Editing a minibinder against a bacterial four helix bundle protein

A lone tryptophan lies on the helical face of the target, a bacterial four helix bundle protein. Phenylalanines and small residues keep it company, and charged side chains line the edges of the site. The binder is an 83-residue helical minibinder. All structures here are computed, and each reported effect rests on a model's assessment of the predicted interface, with nothing measured.

Target sequence: MKDFRDLKVWQKAVEFFETVVLDLEQFPKTEVVRIISGQVLRSASSISANIAEGYGRHKGAEYIHYLHIARGSTNESIDRYEKLKRLGYIDKKTFIDREGSLEEIRAMLTRMINRISE

Starting binder: GLERLQKRVEAAQETVGKLDPSDLNPKNPIQTTLLQLAADMARRAEETTDPGKKDAYLTMGNLFATIFQKVAAKHAKEQAAAQ

Backbone model:
Amino acid sequence: MKDFRDLKVWQKAVEFFETVVLDLEQFPKTEVVRIISGQVLRSASSISANIAEGYGRHKGAEYIHYLHIARGSTNESIDRYEKLKRLGYIDKKTFIDREGSLEEIRAMLTRMINRISE
Amino acid sequence: GLERLQKRVEAAQETVGKLDPSDLNPKNPIQTTLLQLAADMARRAEETTDPGKKDAYLTMGNLFATIFQKVAAKHAKEQAAAQ
């Protein structure tokens, strides 16, 4: 792997961000939706941005720090999608699909953190 | 090396500057958030001296700006069809 763009976890995080945009485009333009949309776009963007920012030159404690932030943002995104489901903006099938994508990203981040920490 | 990264910073700043404010719908949270994310990445790219971080910020900023342009174009097309 020569660059963060080749990391599967980064590619999946970017794909998830694009999926979030498509999901949000379908919602009514209410104040509640405005607030939630900003929150989930920022948490989703933070996943890929932190993977990219930490990658490369200082593999070790600094990179682990960025991966922990990305994993936290992954958990935050799951929480945001749970709220979207509970408020009725997405159905259970959609939530399970989005949660599954985020769980895969979280597992990949956890494996990377463990490998670097050894 | 450094000259190439500096040209990428200038191109990113130009790209963000070309995001047309008239395409912005202030009630559309997707457009407003994407613009903010792209601008933040461009600012971070300018401020850092770390080439790896600069490359990351430029990549993410371009992604957000590209998605903003797609969303804005879709909105303009929908408005035209409604008239």

The starting design lays its second and third helices across the site. Binder T59 and M60 meet the tryptophan, target W10, while binder L34, L37, F64 and I67 gather around target F17. All edits are to the binder. Each candidate is built from the reference, the best design so far, and compared with it. The starting design is the first reference.

1. The L37W, F64Y, K74Q variant is predicted to lose much of its affinity for the target. On helix 2, binder W37 keeps the leucine's contacts with target F17 and S45 and spreads to target L41 and R42. On helix 3, Y64 meets target F17 and S45 as the phenylalanine did, while Q74 gives up the salt bridge to target E25. The hydrogen bond from binder K53 to target Y66 also disappears. Crowding around target F17 and the lost charge pair are both plausible costs, but the edits cannot be separated. None is kept.

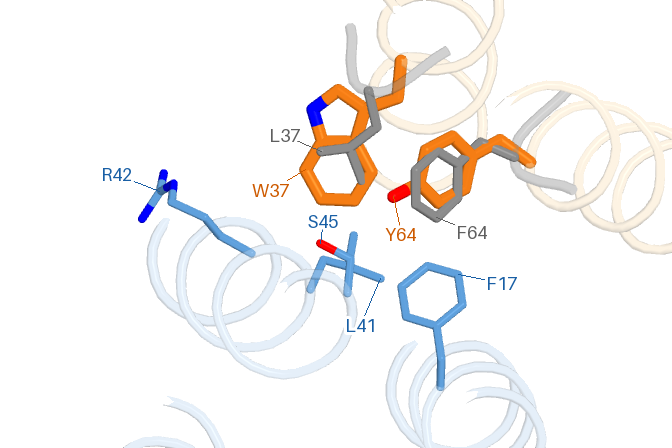
L37W and F64Y beside target F17, L41, R42 and S45, with old side chains in gray, new ones in orange and target residues in blue. Throughout, dashed lines are the polar contacts of just the one model drawn; some don't hold up in repeat predictions, and the text doesn't count them.

2. Variant L34F, K53H, T59D behaves in the model as a severely compromised binder. It cannot be placed reliably on the target, so only the old contacts can be read. Binder L34 rests against target F17, and K53 touches target E53, pairs with E62 and hydrogen bonds to Y66. Binder T59 nestles among target F4, R5 and W10, with a hydrogen bond to R5. An aspartate could be costly between those aromatic rings, and histidine lacks lysine's reach, though neither edit is tested alone. The reference stands.

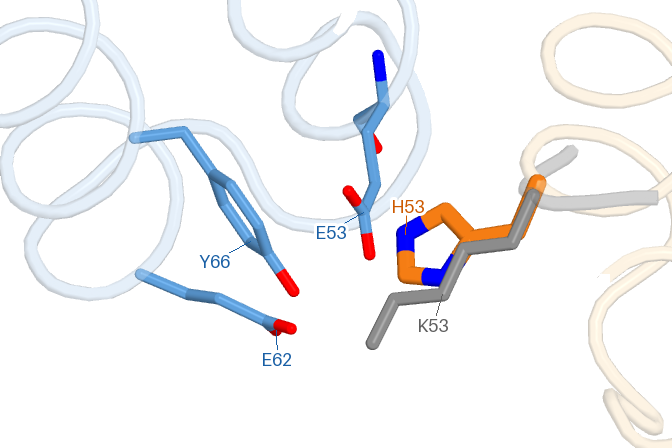
K53H near target E53, E62 and Y66, with the variant laid onto the earlier design's pose.

3. Predicted affinity following K53W turns out far lower. At this helix 3 position, the tryptophan lies against target E53 and R57 and hydrogen bonds to the backbone of E53. It loses the lysine's salt bridge to target E62 and hydrogen bond to target Y66. The likely reading is that a bulky ring cannot make up for leaving those polar partners unserved. The lysine stays.

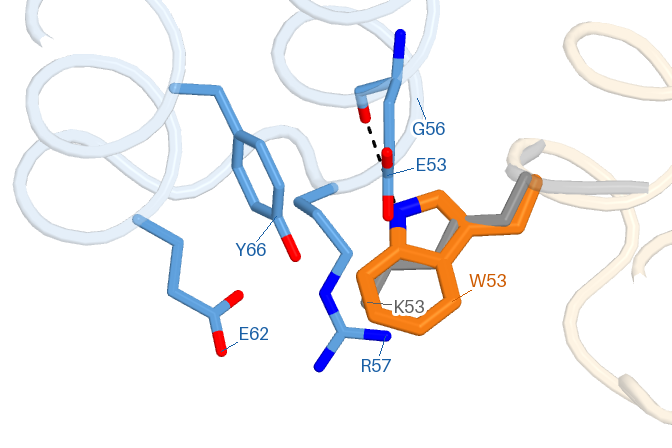
K53W among target E53, G56, R57, E62 and Y66.

4. For A56Y, the computed effect is strongly unfavorable for binding. Binder A56, on helix 3, fits its methyl group against target F4 and A52, and with tyrosine there the model finds no dependable arrangement of the complex. The two proteins probably approach too closely at this point to admit a ring. The edit is dropped.

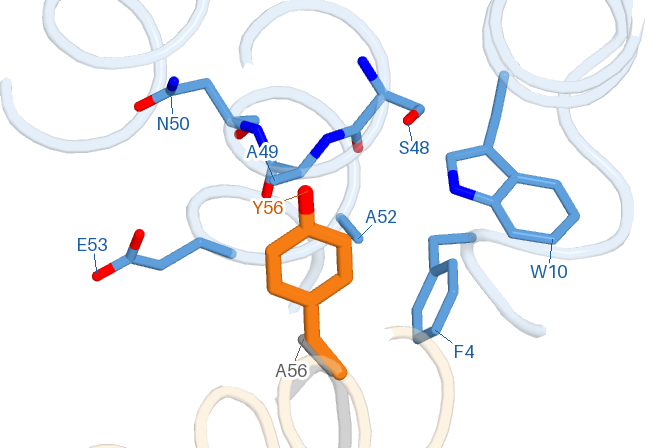
A56Y near target F4, W10, A52 and E53, with the variant laid onto the earlier design's pose.

5. Following K53Y, the modelled complex shows essentially unchanged binding. The tyrosine lies along target E53, R57 and Y66 and hydrogen bonds to both E62 and Y66, while binder D50 gains a salt bridge to target R57. Unlike tryptophan, tyrosine retains the lysine's polar partners. This suggests that reaching them matters more than carrying a positive charge. With no clear gain, the reference keeps K53.

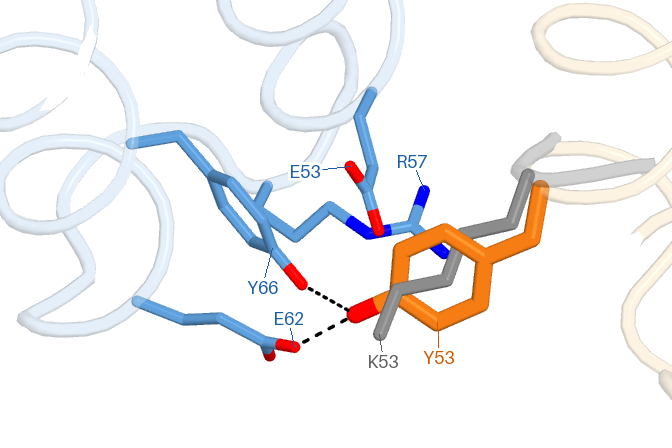
K53Y with target E53, R57, E62 and Y66.

6. The L37A variant is expected to lose affinity by a wide margin. Binder L37 covers target F17 and S45 from helix 2, and alanine reaches neither. Farther off, binder K53 loses its salt bridge to target E62 and sits near the like-charged target R57. A new contact between binder I30 and target L41 does not compensate. Shortening the leucine probably leaves a hollow in the hydrophobic center of the interface, and L37 is retained.

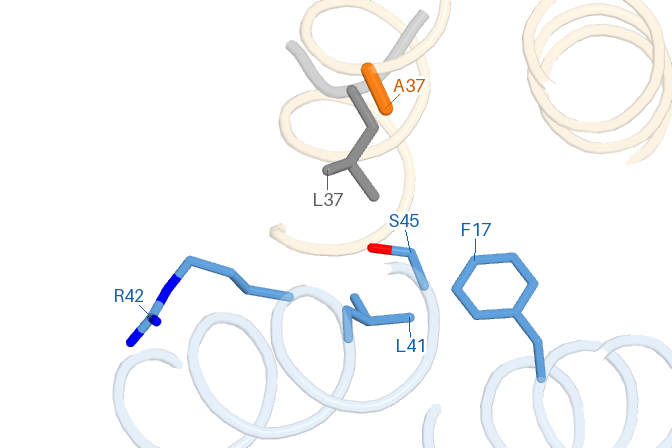
L37A facing target F17, L41, R42 and S45.

7. Variant Q36E behaves in the model as an improved binder. The glutamine on helix 2 only grazes target R42, whereas glutamate forms a salt bridge with it. The two side chains are almost the same size and no other contact changes, so the added charge pair is the likely source of the gain. This candidate becomes the reference.

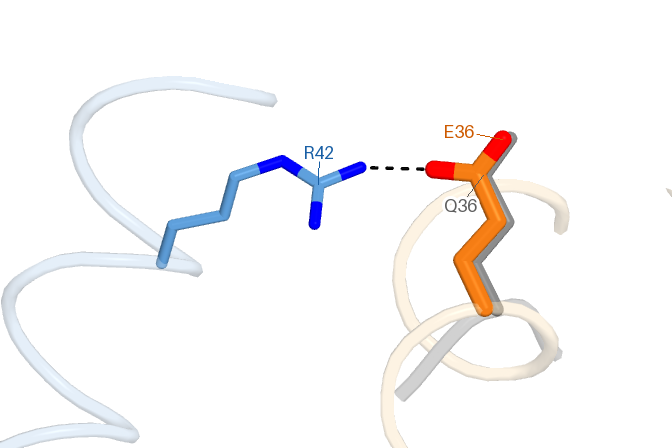
Q36E next to target R42.

8. Computed affinity following L35Y turns out about the same. Although it adjoins interface residues on helix 2, binder position 35 has no lasting contact with the target as either leucine or tyrosine. A hydrogen bond appears between binder H75 and target E25 without evident benefit. The edit is not carried forward.

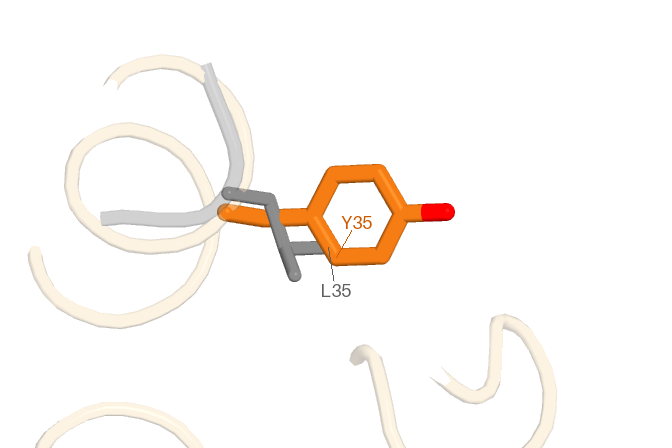
L35Y, with no target residue close enough to be drawn.

9. For P21M, P29S and H75Y together, the predicted effect is neutral for binding. Binder positions 21, in a loop, and 75, on helix 3, stay clear of the target before and after. Near the start of helix 2, binder S29 keeps the proline's contact with target R34 but lets go of target S37. That contact appears dispensable, at least in this combination. The reference is unchanged.

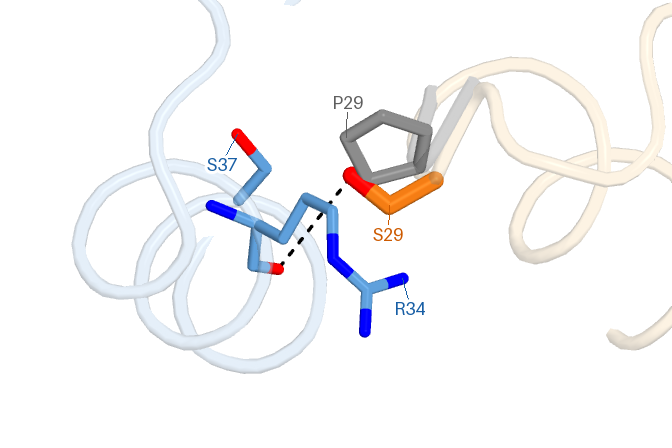
P29S beside target R34 and S37.

10. Following A56R, F64L and K74I, the modelled complex shows greatly impaired binding. Binder R56 still meets target F4 and A52 and adds a hydrogen bond to the backbone of A52. Binder L64 holds target F17 but loses S45, and I74 cannot pair with target E25. The unedited binder L37 also comes away from target F17 and S45. A long arginine in the alanine's space may prop the surfaces apart, consistent with A56Y, though the other edits could contribute. All are discarded.

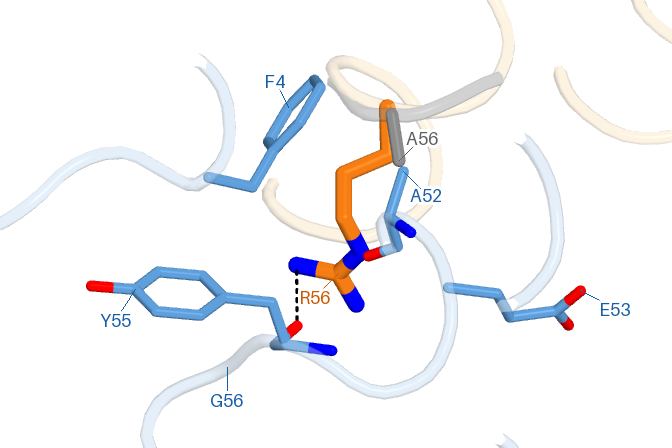
A56R among target F4, A52, E53, Y55 and G56.

11. The P29A, E46K, Q79K variant is predicted to gain affinity for the target. Binder A29 keeps the contact with target R34 and loses that with S37, while positions 46 and 79, on helices 2 and 3, touch the target in neither form. The new contacts come from the binder loop before helix 2: its L24 settles against target K29 and T30, and its N25 against target K29. Removing the proline may let this loop shift, but P29S brought no such contacts, and the lysines also make the binder more positive. No single edit can be credited, and all three enter the new reference.

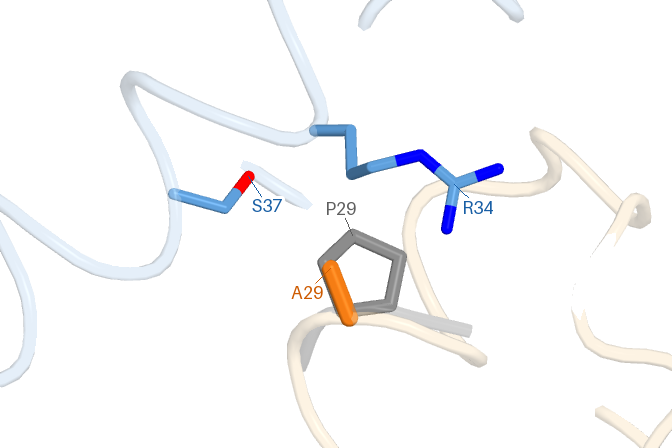
P29A beside target R34 and S37.

12. Variant A29V, R44A, K53R behaves in the model as a badly compromised binder. Binder V29 still touches target R34, and A44, on helix 2, loses the arginine's glancing contact with target E53. Binder R53 keeps the hydrogen bond to target Y66 and makes a salt bridge to E62, which the lysine lacks in the current reference, but it also approaches the positive target R57. The binder loop releases target K29 and T30. Repulsion or the loop's withdrawal could explain the loss, and reaching E62 and Y66 is evidently no guarantee. The reference stands.

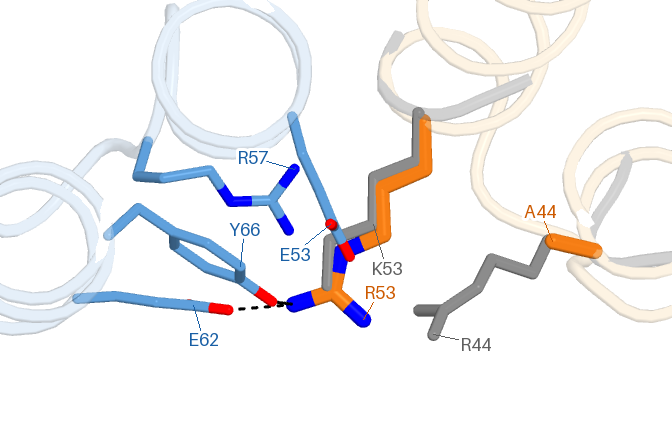
K53R and R44A with target E53, R57, E62 and Y66.

13. Predicted affinity following P21W, F64H and V71N turns out much lower. Binder W21 stays off the target, like the proline. Binder H64 remains against target F17 and hydrogen bonds to S45. On helix 3, N71 hydrogen bonds to target E25, where valine only brushed V21 and E25. The loop contacts with target K29 and T30 vanish. The new hydrogen bonds may be poor payment for a more polar ring beside target F17, but that edit is not isolated. Nothing is kept.

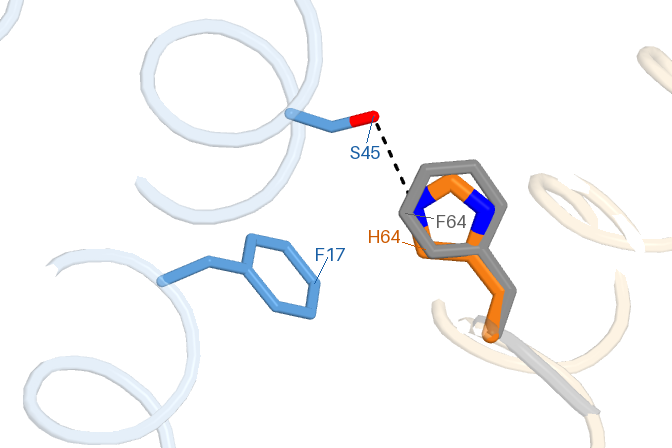
F64H against target F17 and S45.

14. For A11G, the modelled effect is strongly unfavorable for binding. Binder position 11 lies in helix 1 and contacts the target in neither form, yet binder L24 and N25 lose their hold on the target loop. Direct contacts do not explain this. Glycine favors helices far less than alanine, so it may loosen the fold that supports the binding face. The alanine stays.

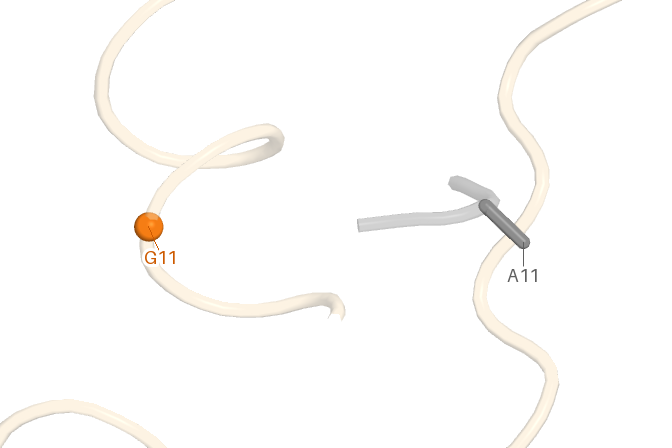
A11G, with the old binder laid onto the new pose and no target residue close enough to be drawn.

15. Following Y57M, the complex shows about the same predicted binding. Methionine on helix 3 keeps the tyrosine's nonpolar contact with target E53 but cannot hydrogen bond to it. Meanwhile binder R44 forms a salt bridge with that glutamate, and binder K53 leans against target Y66. One polar partner may simply be replacing another. The reference keeps Y57.

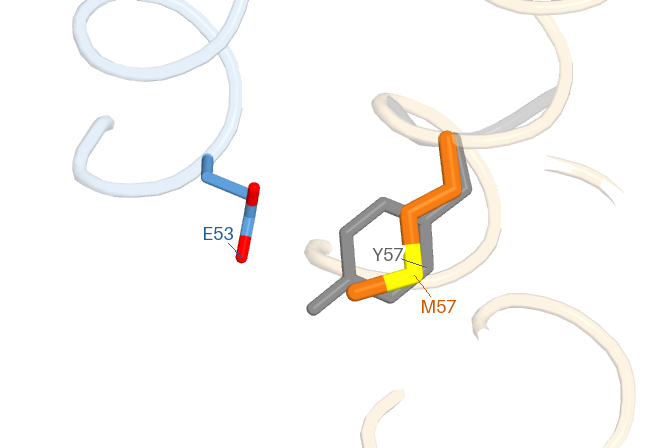
Y57M next to target E53.

16. The P21M, E36Q, M60E variant is expected to lose affinity for the target. Binder M21 makes no contact, and Q36 reduces the salt bridge with target R42 to a hydrogen bond, undoing the edit of candidate 7. On helix 3, E60 still touches target S48 and A49, but trades the methionine's nonpolar contact with target W10 for hydrogen bonds to W10 and S48. The loop contacts are lost too. The reversal may account for part of the drop, and burying a carboxylate may add to it. The edits are dropped.

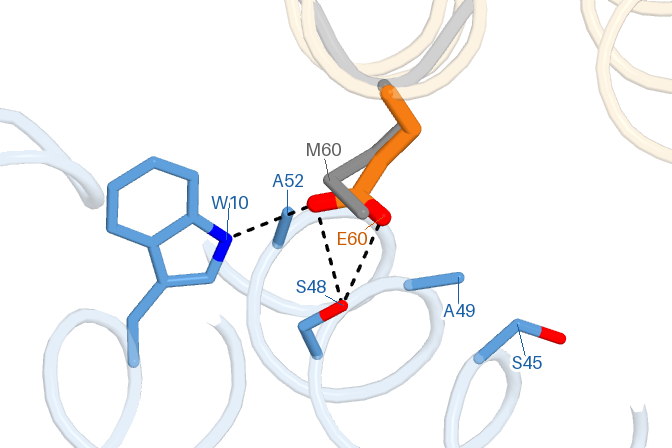
M60E among target W10, S45, S48, A49 and A52.

17. Variant P21D, A29K, R44K behaves in the model as a binder roughly equivalent to the reference. Binder D21 just reaches target R34, and binder K29 lies against that arginine as the alanine did. Binder K44 loses the faint contact with target E53. The loop contacts survive, and these peripheral positions seem to tolerate this set of changes. It is not adopted.

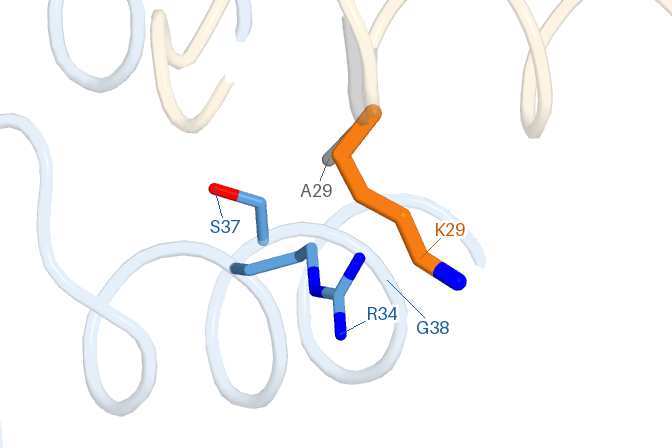
A29K near target R34, S37 and G38.

The best design overall is candidate 11, which differs from the start by P29A, Q36E, E46K and Q79K. It is predicted to bind far better than the start, and its interface is modelled with confidence.

Final binder: GLERLQKRVEAAQETVGKLDPSDLNPKNAIQTTLLELAADMARRAKETTDPGKKDAYLTMGNLFATIFQKVAAKHAKEKAAAQ

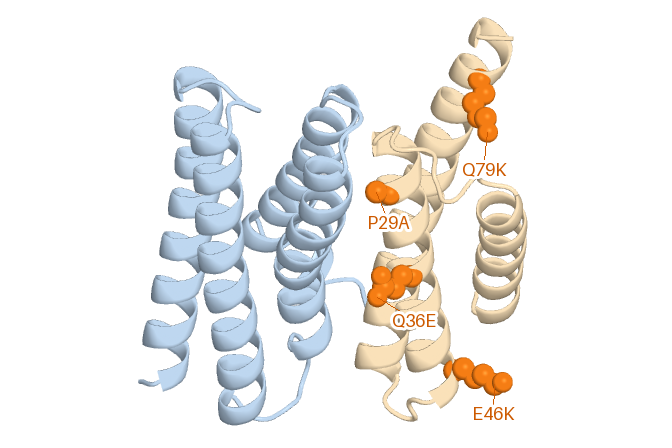
The whole final complex, with the target in pale blue, the binder in pale orange and side chains that differ from the start as orange spheres.

For this target, the predictions favor a closely fitted hydrophobic center. Binder L34, L37, F64 and I67 surround target F17, T59 and M60 cover target W10, and A56 sits against target F4 and A52. Single edits support keeping leucine's bulk at binder position 37 and a small side chain at 56. The case for F64, T59 and M60 is less direct, since their replacements fared worse only alongside other edits.

At the rim, the predictions favor matched polar partners, most clearly a glutamate at binder position 36 for target R42. Binder position 53 accepts lysine or tyrosine, both able to hydrogen bond to target Y66. The final design also pairs binder D55 with target R5 and binder K74 with target E25, and rests its loop against target K29 and T30. The modelled results argue against tryptophan at binder position 53 and glycine at 11 and, more tentatively, against making the center polar for the sake of extra hydrogen bonds.